Researcher: The target is an ArsR family transcriptional regulator: MHEDVEEKIVCLLEEILKWIRFQGWRNVKDVLIDVLTDDLSKLIYHYSDGRSSREIAQKVSVSHVTVLRYWRKWAKVGIVEPIRVGGGTRYRKMFELEDFGIEVPEMEKEAEA

The starting nanobody, numbered sequentially along its chain, is: QVQLQESGGGLVQAGGSLRLSCAASGSTSNIYYMGWYRQAPGKQRELVAAINSGGSIFYANSVKGRFTISRDNAANTVYLQMNSLKPEDTAVYYCNVRTYNDDGRTVHYWGQGTQVTVSS

In silico complex, binder last:
Amino acid sequence: MHEDVEEKIVCLLEEILKWIRFQGWRNVKDVLIDVLTDDLSKLIYHYSDGRSSREIAQKVSVSHVTVLRYWRKWAKVGIVEPIRVGGGTRYRKMFELEDFGIEVPEMEKEAEA
Amino acid sequence: QVQLQESGGGLVQAGGSLRLSCAASGSTSNIYYMGWYRQAPGKQRELVAAINSGGSIFYANSVKGRFTISRDNAANTVYLQMNSLKPEDTAVYYCNVRTYNDDGRTVHYWGQGTQVTVSS
């Protein structure tokens, strides 16, 4: 009857929604792993929490142009988002690495000697 | 700023159920993530379940099919329904809430933790 069909449709939609939500989280982890291939990229990504490129560059001991290059790459892949701060544009991570089982490397204190 | 109130923990026998709640108050308009973590004695804290503002949900493999996370957006409250509890689920459960501050920076808030003890 119509009620049986409606129940089946609701059940199928619920199953599809479960798979969409599961696929979304899994797809994010796969992208993060594929793109953040070394300790430097993981550190820059971790510190891209609303900080300026120059703040990140100073903290990680790289050029701010290096940070901008990573941001541009990550924006194309969809793991950072633009934000407006003080009339400028920064990029902010959309995901926390620890939520996906990706360890954030420890920073070595080299630059202050 | 955001204040968190956790509730719903306690002692339960294996196979039982508990429902945890974490209510967020204060500057809650910029919450983009609510999640549950747990830490058993002598172990590292682990992510159990999370939900973001877009409705994407995560579960740790050890709890899939037994735990359900949900959110009441009007009350800024996240729930963790824990069914078929096992002694291995014994831990302190922590609510984690993430916001963006006025400068667009991510800020984490943690609850005080609620004890869940599952007896055999």

Modeller: All structures and effects on binding here are model predictions, with no assay behind them.

Researcher: The first trial changes CDR3: tyrosine 100 to asparagine, glycine 104 to arginine and arginine 105 to asparagine. On the target, Tyr100 hydrogen-bonds to Glu81 and lies against Arg92, Gly104's backbone bonds to Arg92, and Arg105 pairs with Asp49 beside Arg51. What happens?

Modeller: Predicted affinity falls, and no reliable pose emerges. Three contacting residues change together, so none can be singled out. The starting design remains the incumbent.

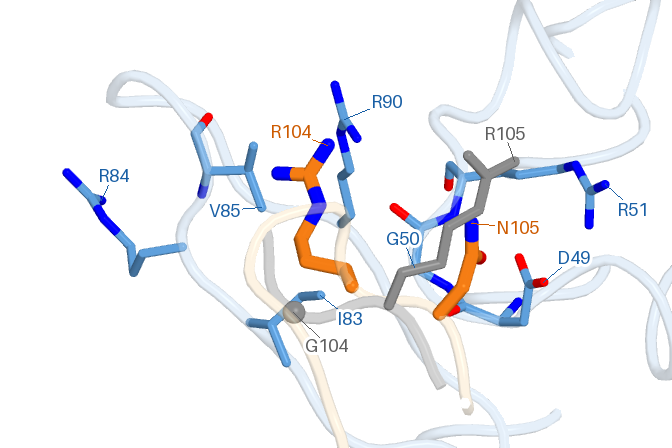
Glycine 104 to arginine and arginine 105 to asparagine, overlaid on the earlier pose near target Asp49, Arg51 and Ile83, with old side chains gray, new ones orange and target residues blue. Here and below, any dashes link polar atoms that lie close in one sampled model; the description keeps to bonds found in a majority of the models.

Researcher: What about glycine 55 to glutamate in CDR2, with arginine 105 to isoleucine? Gly55 has no steady contact, while Arg105 has its salt bridge to the target's Asp49.

Modeller: The pair is expected to reduce affinity. The binder's placement becomes uncertain, perhaps partly because isoleucine cannot pair with an acid.

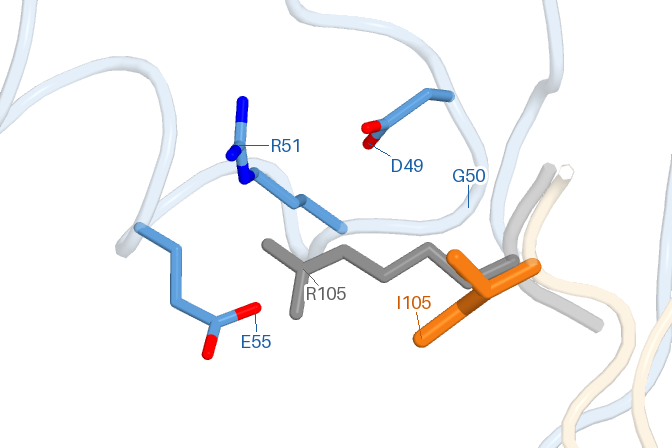
Arginine 105 to isoleucine, near target Asp49, Arg51 and Glu55.

Researcher: And tyrosine 33 to phenylalanine alone? This CDR1 residue hydrogen-bonds to the target's Asp99.

Modeller: Predicted affinity falls, with no dependable pose. Phenylalanine lacks the hydroxyl, so that bond may help hold this particular design in place.

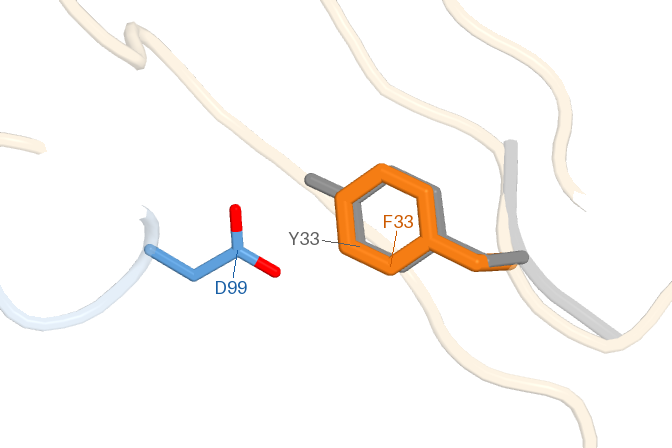
Tyrosine 33 to phenylalanine, with target Asp99.

Researcher: Next is glycine 54 to aspartate, at a CDR2 position with no steady contact.

Modeller: Predicted affinity is essentially unchanged, so the incumbent stays. Asp54 also sits clear of the target, which probably explains the tolerance. Elsewhere, framework Gln44 gains a hydrogen bond to the target's Glu103.

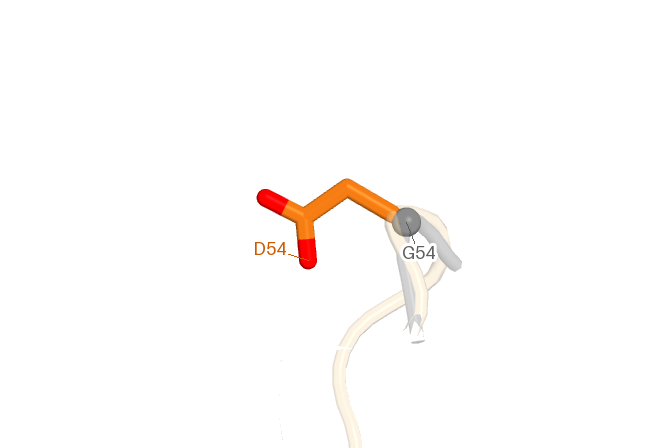
Glycine 54 to aspartate, with the old binder overlaid on the new pose and no target residue close enough to draw.

Researcher: Suppose glycine 54 to aspartate comes with phenylalanine 58 to valine and threonine 106 to glutamine. Phe58 in CDR2 rests on the target's Trp25. Thr106 in CDR3 bonds backbone to backbone with target Asp49 and leans on Arg92.

Modeller: Predicted affinity rises sharply, and all three substitutions enter the incumbent. Asp54 remains free, and Val58 still meets Trp25. Gln106 keeps threonine's contacts, packs against Asp49 and hydrogen-bonds to both the backbone and side chain of target Lys93. Its longer reach plausibly helps, though this trial cannot assign credit. Meanwhile, the binder's Leu47 leaves target Asp99, and its Arg105 nears target Arg90.

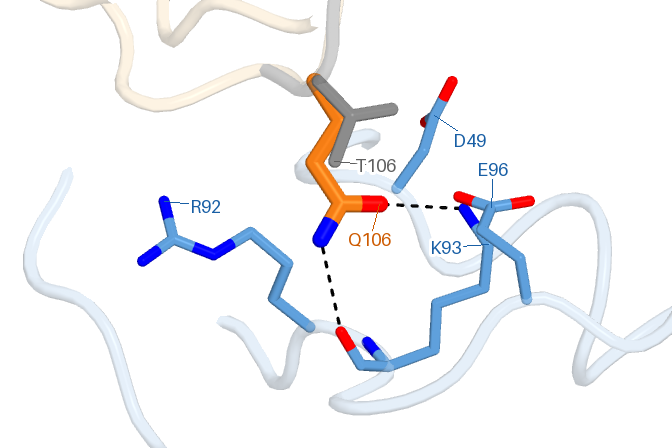
Threonine 106 to glutamine, with target Asp49, Arg92, Lys93 and Glu96.

Researcher: From there, what of serine 56 to asparagine with glutamine 106 to threonine? Ser56 in CDR2 grazes the target's Arg21, and Gln106 has those Lys93 bonds.

Modeller: These are expected to reduce affinity greatly. No pose is trustworthy. Threonine may be too short to reach Lys93, although Asn56 could contribute.

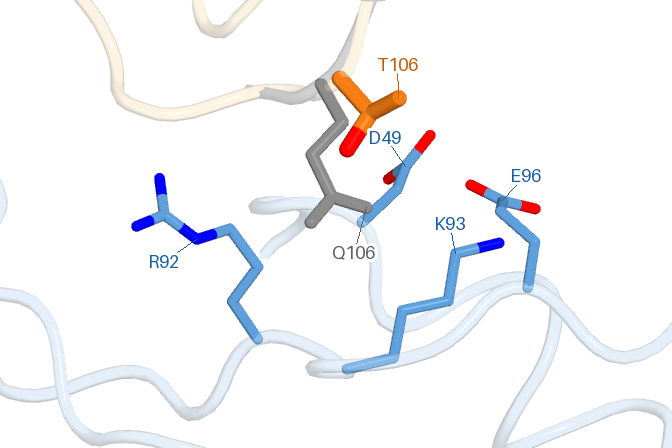
Glutamine 106 to threonine, near target Asp49, Arg92 and Lys93.

Researcher: Now take tyrosine 33 to phenylalanine, tyrosine 100 to aspartate and glycine 104 to glutamate. In this incumbent Tyr33 only brushes target Asp99, while Tyr100 and Gly104 contact target Arg92.

Modeller: There is a large fall in predicted affinity, and the complex is unresolved. Acids might seem suited to Arg92, but the target's Glu81 is also nearby, and the loop may need the ring's surface or glycine's flexibility.

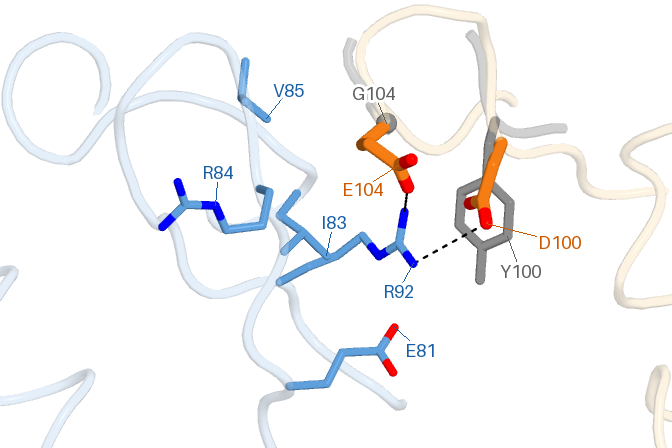
Glycine 104 to glutamate and tyrosine 100 to aspartate, near target Glu81, Ile83 and Arg92.

Researcher: How about serine 56 to glycine with arginine 105 to histidine? Ser56 skims target Arg21. Arg105 now lies against target Asp49 and forms a salt bridge with Glu55, close to the positive Arg51 and Arg90.

Modeller: Predicted affinity falls steeply. Gly56 makes no lasting contact, while His105 rests on target Gly50 and hydrogen-bonds to its backbone. Losing the salt bridge may cost more than easing the repulsion saves, but the substitutions are not separated.

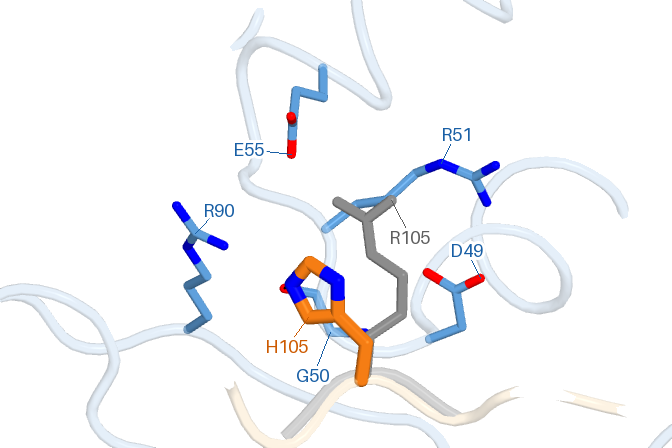
Arginine 105 to histidine, with target Gly50, Arg51, Glu55 and Arg90.

Researcher: Consider arginine 98 to isoleucine, tyrosine 100 to arginine and arginine 105 to lysine. Arg98 in CDR3 lies along target Glu96 and forms a salt bridge with Asp99. The other two meet target Arg92 and Glu55, respectively.

Modeller: The set is expected to reduce affinity substantially, and it yields no credible pose. Lysine keeps its position positive, but Ile98 gives up a charge pair and Arg100 could repel the target's Arg92.

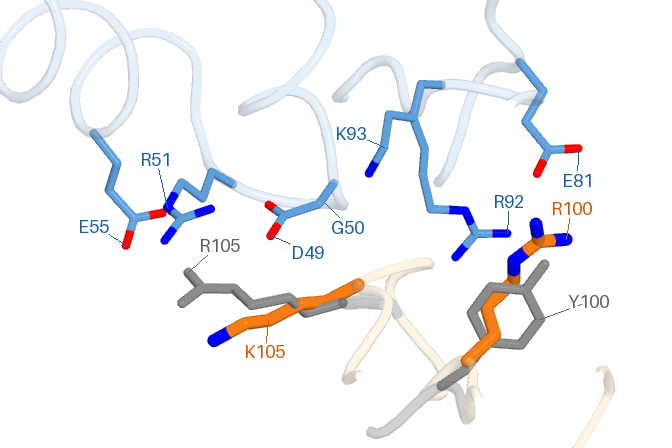
Arginine 105 to lysine and tyrosine 100 to arginine, overlaid on the earlier pose near target Glu55, Glu81 and Arg92.

Researcher: At the same positions, with the same contacts at stake, what about arginine 98 to tyrosine, tyrosine 100 to tryptophan and arginine 105 to asparagine?

Modeller: Again predicted affinity falls a long way, without a settled pose. Tryptophan preserves an aromatic ring, but both arginines' salt bridges are forfeited, which may be the larger cost.

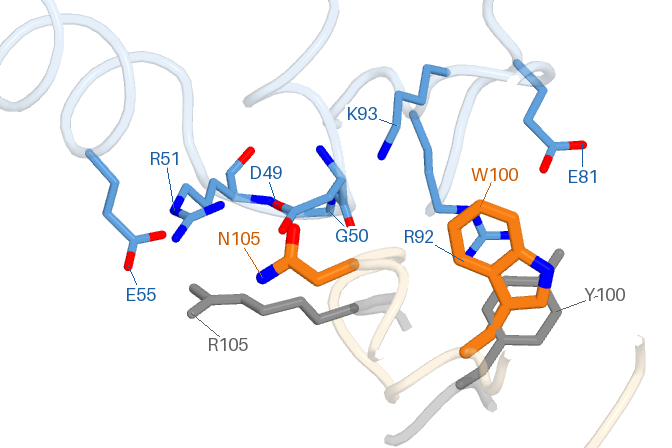
Arginine 105 to asparagine and tyrosine 100 to tryptophan, overlaid on the earlier pose near target Asp49, Glu55 and Arg92.

Researcher: Then serine 56 to leucine, beside the target's Arg21, with glutamine 106 to threonine, at its Asp49, Arg92 and Lys93?

Modeller: Predicted affinity falls heavily. Leu56 settles against Arg21, but Thr106 retains only the backbone bond to Asp49. The added packing apparently cannot make up for glutamine's lost contacts.

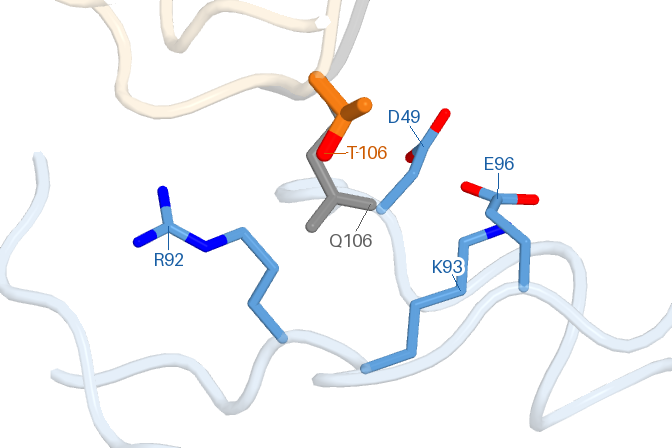
Glutamine 106 to threonine, with target Asp49, Arg92 and Lys93.

Researcher: Another trial combines isoleucine 57 to glutamine, arginine 98 to leucine and aspartate 103 to tryptophan. Ile57 has no steady partner, Arg98 pairs with target Asp99, and the binder's Asp103 grazes target Ile83 and Val85.

Modeller: A large fall in affinity is predicted, with the binding geometry left uncertain. Tryptophan could in principle suit those hydrophobic residues, but any benefit may be masked by leucine's inability to pair with Asp99.

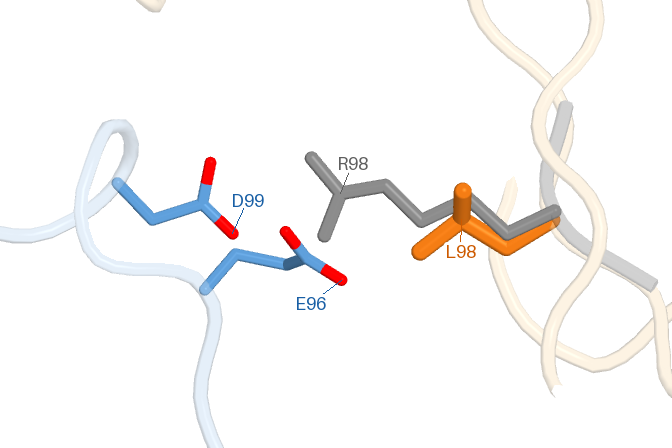
Arginine 98 to leucine, overlaid on the earlier pose beside target Glu96 and Asp99.

Researcher: What about tyrosine 33 to isoleucine, valine 58 to asparagine and arginine 98 to histidine? On the target, they respectively brush Asp99, cover Trp25 and pair with Asp99.

Modeller: Together they are expected to reduce affinity sharply. No convincing pose appears. Histidine is shorter than arginine and mostly neutral, and polar asparagine may be a poor partner for Trp25.

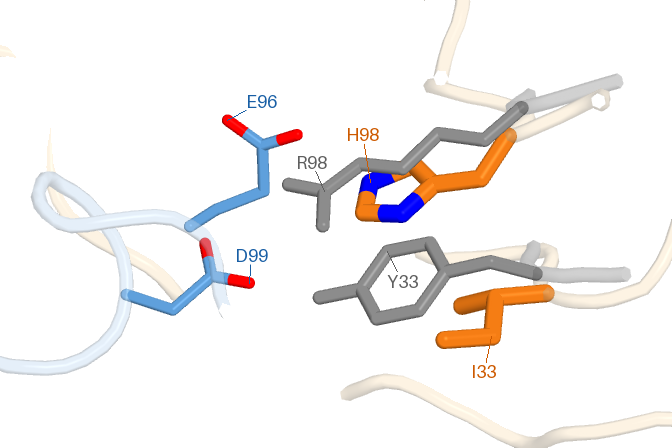
Arginine 98 to histidine and tyrosine 33 to isoleucine, overlaid on the earlier pose near target Glu96 and Asp99.

Researcher: And glutamine 106 to threonine by itself, at the residue bonded to target Asp49 and Lys93?

Modeller: Predicted affinity falls sharply, and the pose becomes unreliable. This isolates Gln106 as important to the incumbent, probably because its amide reaches Lys93.

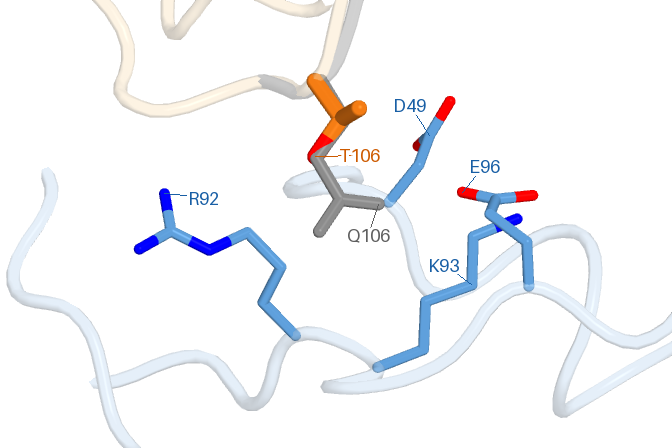
Glutamine 106 to threonine, near target Lys93, Asp49 and Arg92.

Researcher: What does arginine 98 to tryptophan do alone, where the arginine meets target Glu96 and Asp99?

Modeller: It is expected to reduce affinity greatly, leaving no clear pose. A bulky neutral ring presumably cannot replace a positive charge beside two acids.

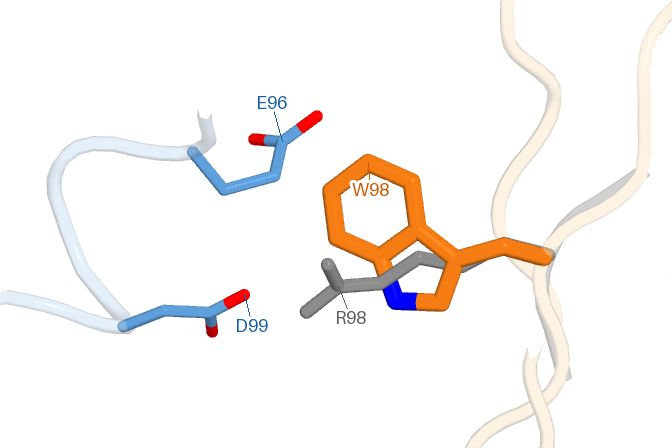
Arginine 98 to tryptophan, overlaid on the earlier pose with target Glu96 and Asp99.

Researcher: And the smaller arginine 98 to isoleucine, facing those same acids?

Modeller: Here too the fall in predicted affinity is large and the placement doubtful. Side chains of quite different sizes fare alike, which suggests that arginine's charge and reach matter.

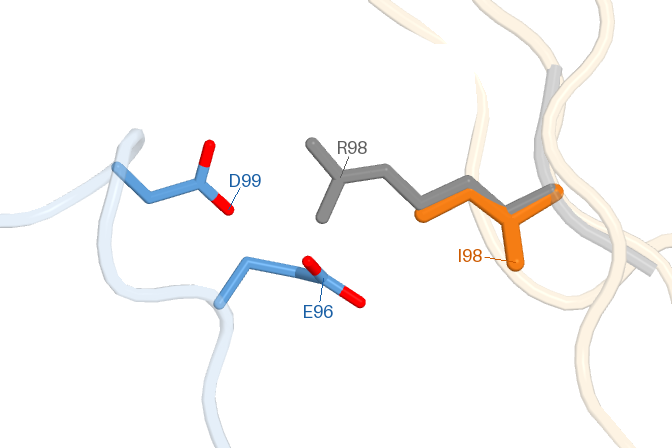
Arginine 98 to isoleucine, overlaid on the earlier pose with target Glu96 and Asp99.

Researcher: Next is tyrosine 33 to methionine, where the tyrosine only brushes target Asp99.

Modeller: Predicted affinity rises, and Met33 joins the incumbent. It has no steady contact itself, but framework Leu47 regains its packing against Asp99. With tyrosine's hydrogen bond already gone, there may have been little to lose, though the contacts do not clearly explain the gain.

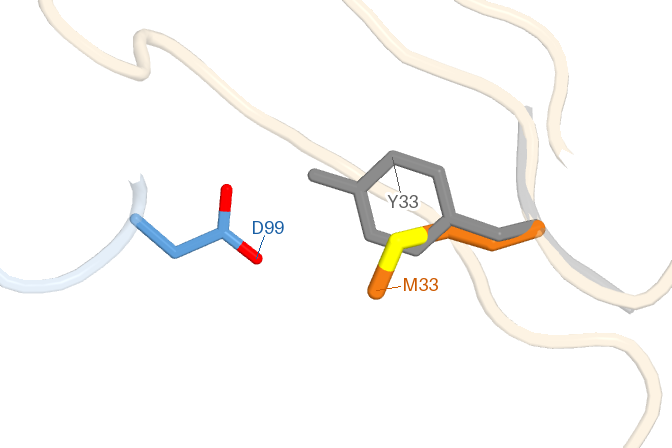
Tyrosine 33 to methionine, with target Asp99.

Researcher: What about methionine 33 to phenylalanine with asparagine 101 to aspartate in CDR3? Neither old residue steadily touches the target.

Modeller: The pair is expected to enhance affinity, and both are kept. Phe33 grazes target Asp99, while Asp101 stays free. Framework Tyr37 gains a hydrogen bond to Asp99's backbone, and Leu47 packs against target Trp25. The benefit may be indirect, and neither substitution can claim it alone. Phe33 lowered predicted affinity in the starting design, where it removed a hydrogen bond, so context seems to matter.

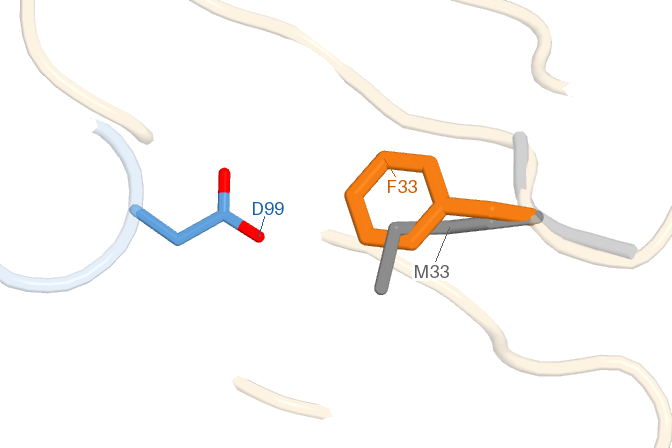
Methionine 33 to phenylalanine, with target Asp99.

Researcher: Which design is best overall?

Modeller: This last incumbent, with Phe33, Asp54, Val58, Asp101 and Gln106. Its interface is confidently modelled, and its predicted affinity is far above the start's.

Its sequence is: QVQLQESGGGLVQAGGSLRLSCAASGSTSNIYFMGWYRQAPGKQRELVAAINSDGSIVYANSVKGRFTISRDNAANTVYLQMNSLKPEDTAVYYCNVRTYDDDGRQVHYWGQGTQVTVSS

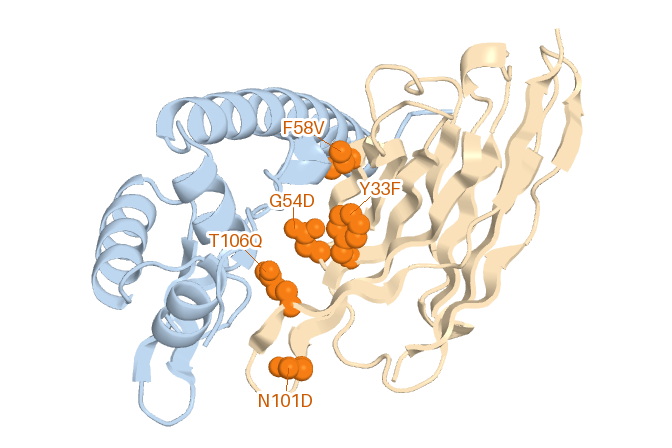
The final complex, with the target pale blue, the binder pale orange and side chains that differ from the start as orange spheres.

Researcher: So what does this target want from a binder?

Modeller: The predictions most clearly favor two CDR3 residues: Arg98, positive against target Glu96 and Asp99, and Gln106, long and polar enough to reach target Lys93. They also favor keeping Tyr100 and Gly104 against target Arg92, and Arg105 paired with target Glu55, though these only changed in combinations.

The binder's hydrophobic Leu47 and Val58 cover target Trp25. Its framework adds polar contacts, from Tyr37 to Asp99, Arg45 to Glu98 and Gln44 to Glu103. Position 33 accepts methionine or phenylalanine in the later designs, and position 54 tolerates an acid. The predictions argue against neutral residues at 98, shortening 106 to threonine, and giving up CDR3's salt bridges for hydrophobic bulk.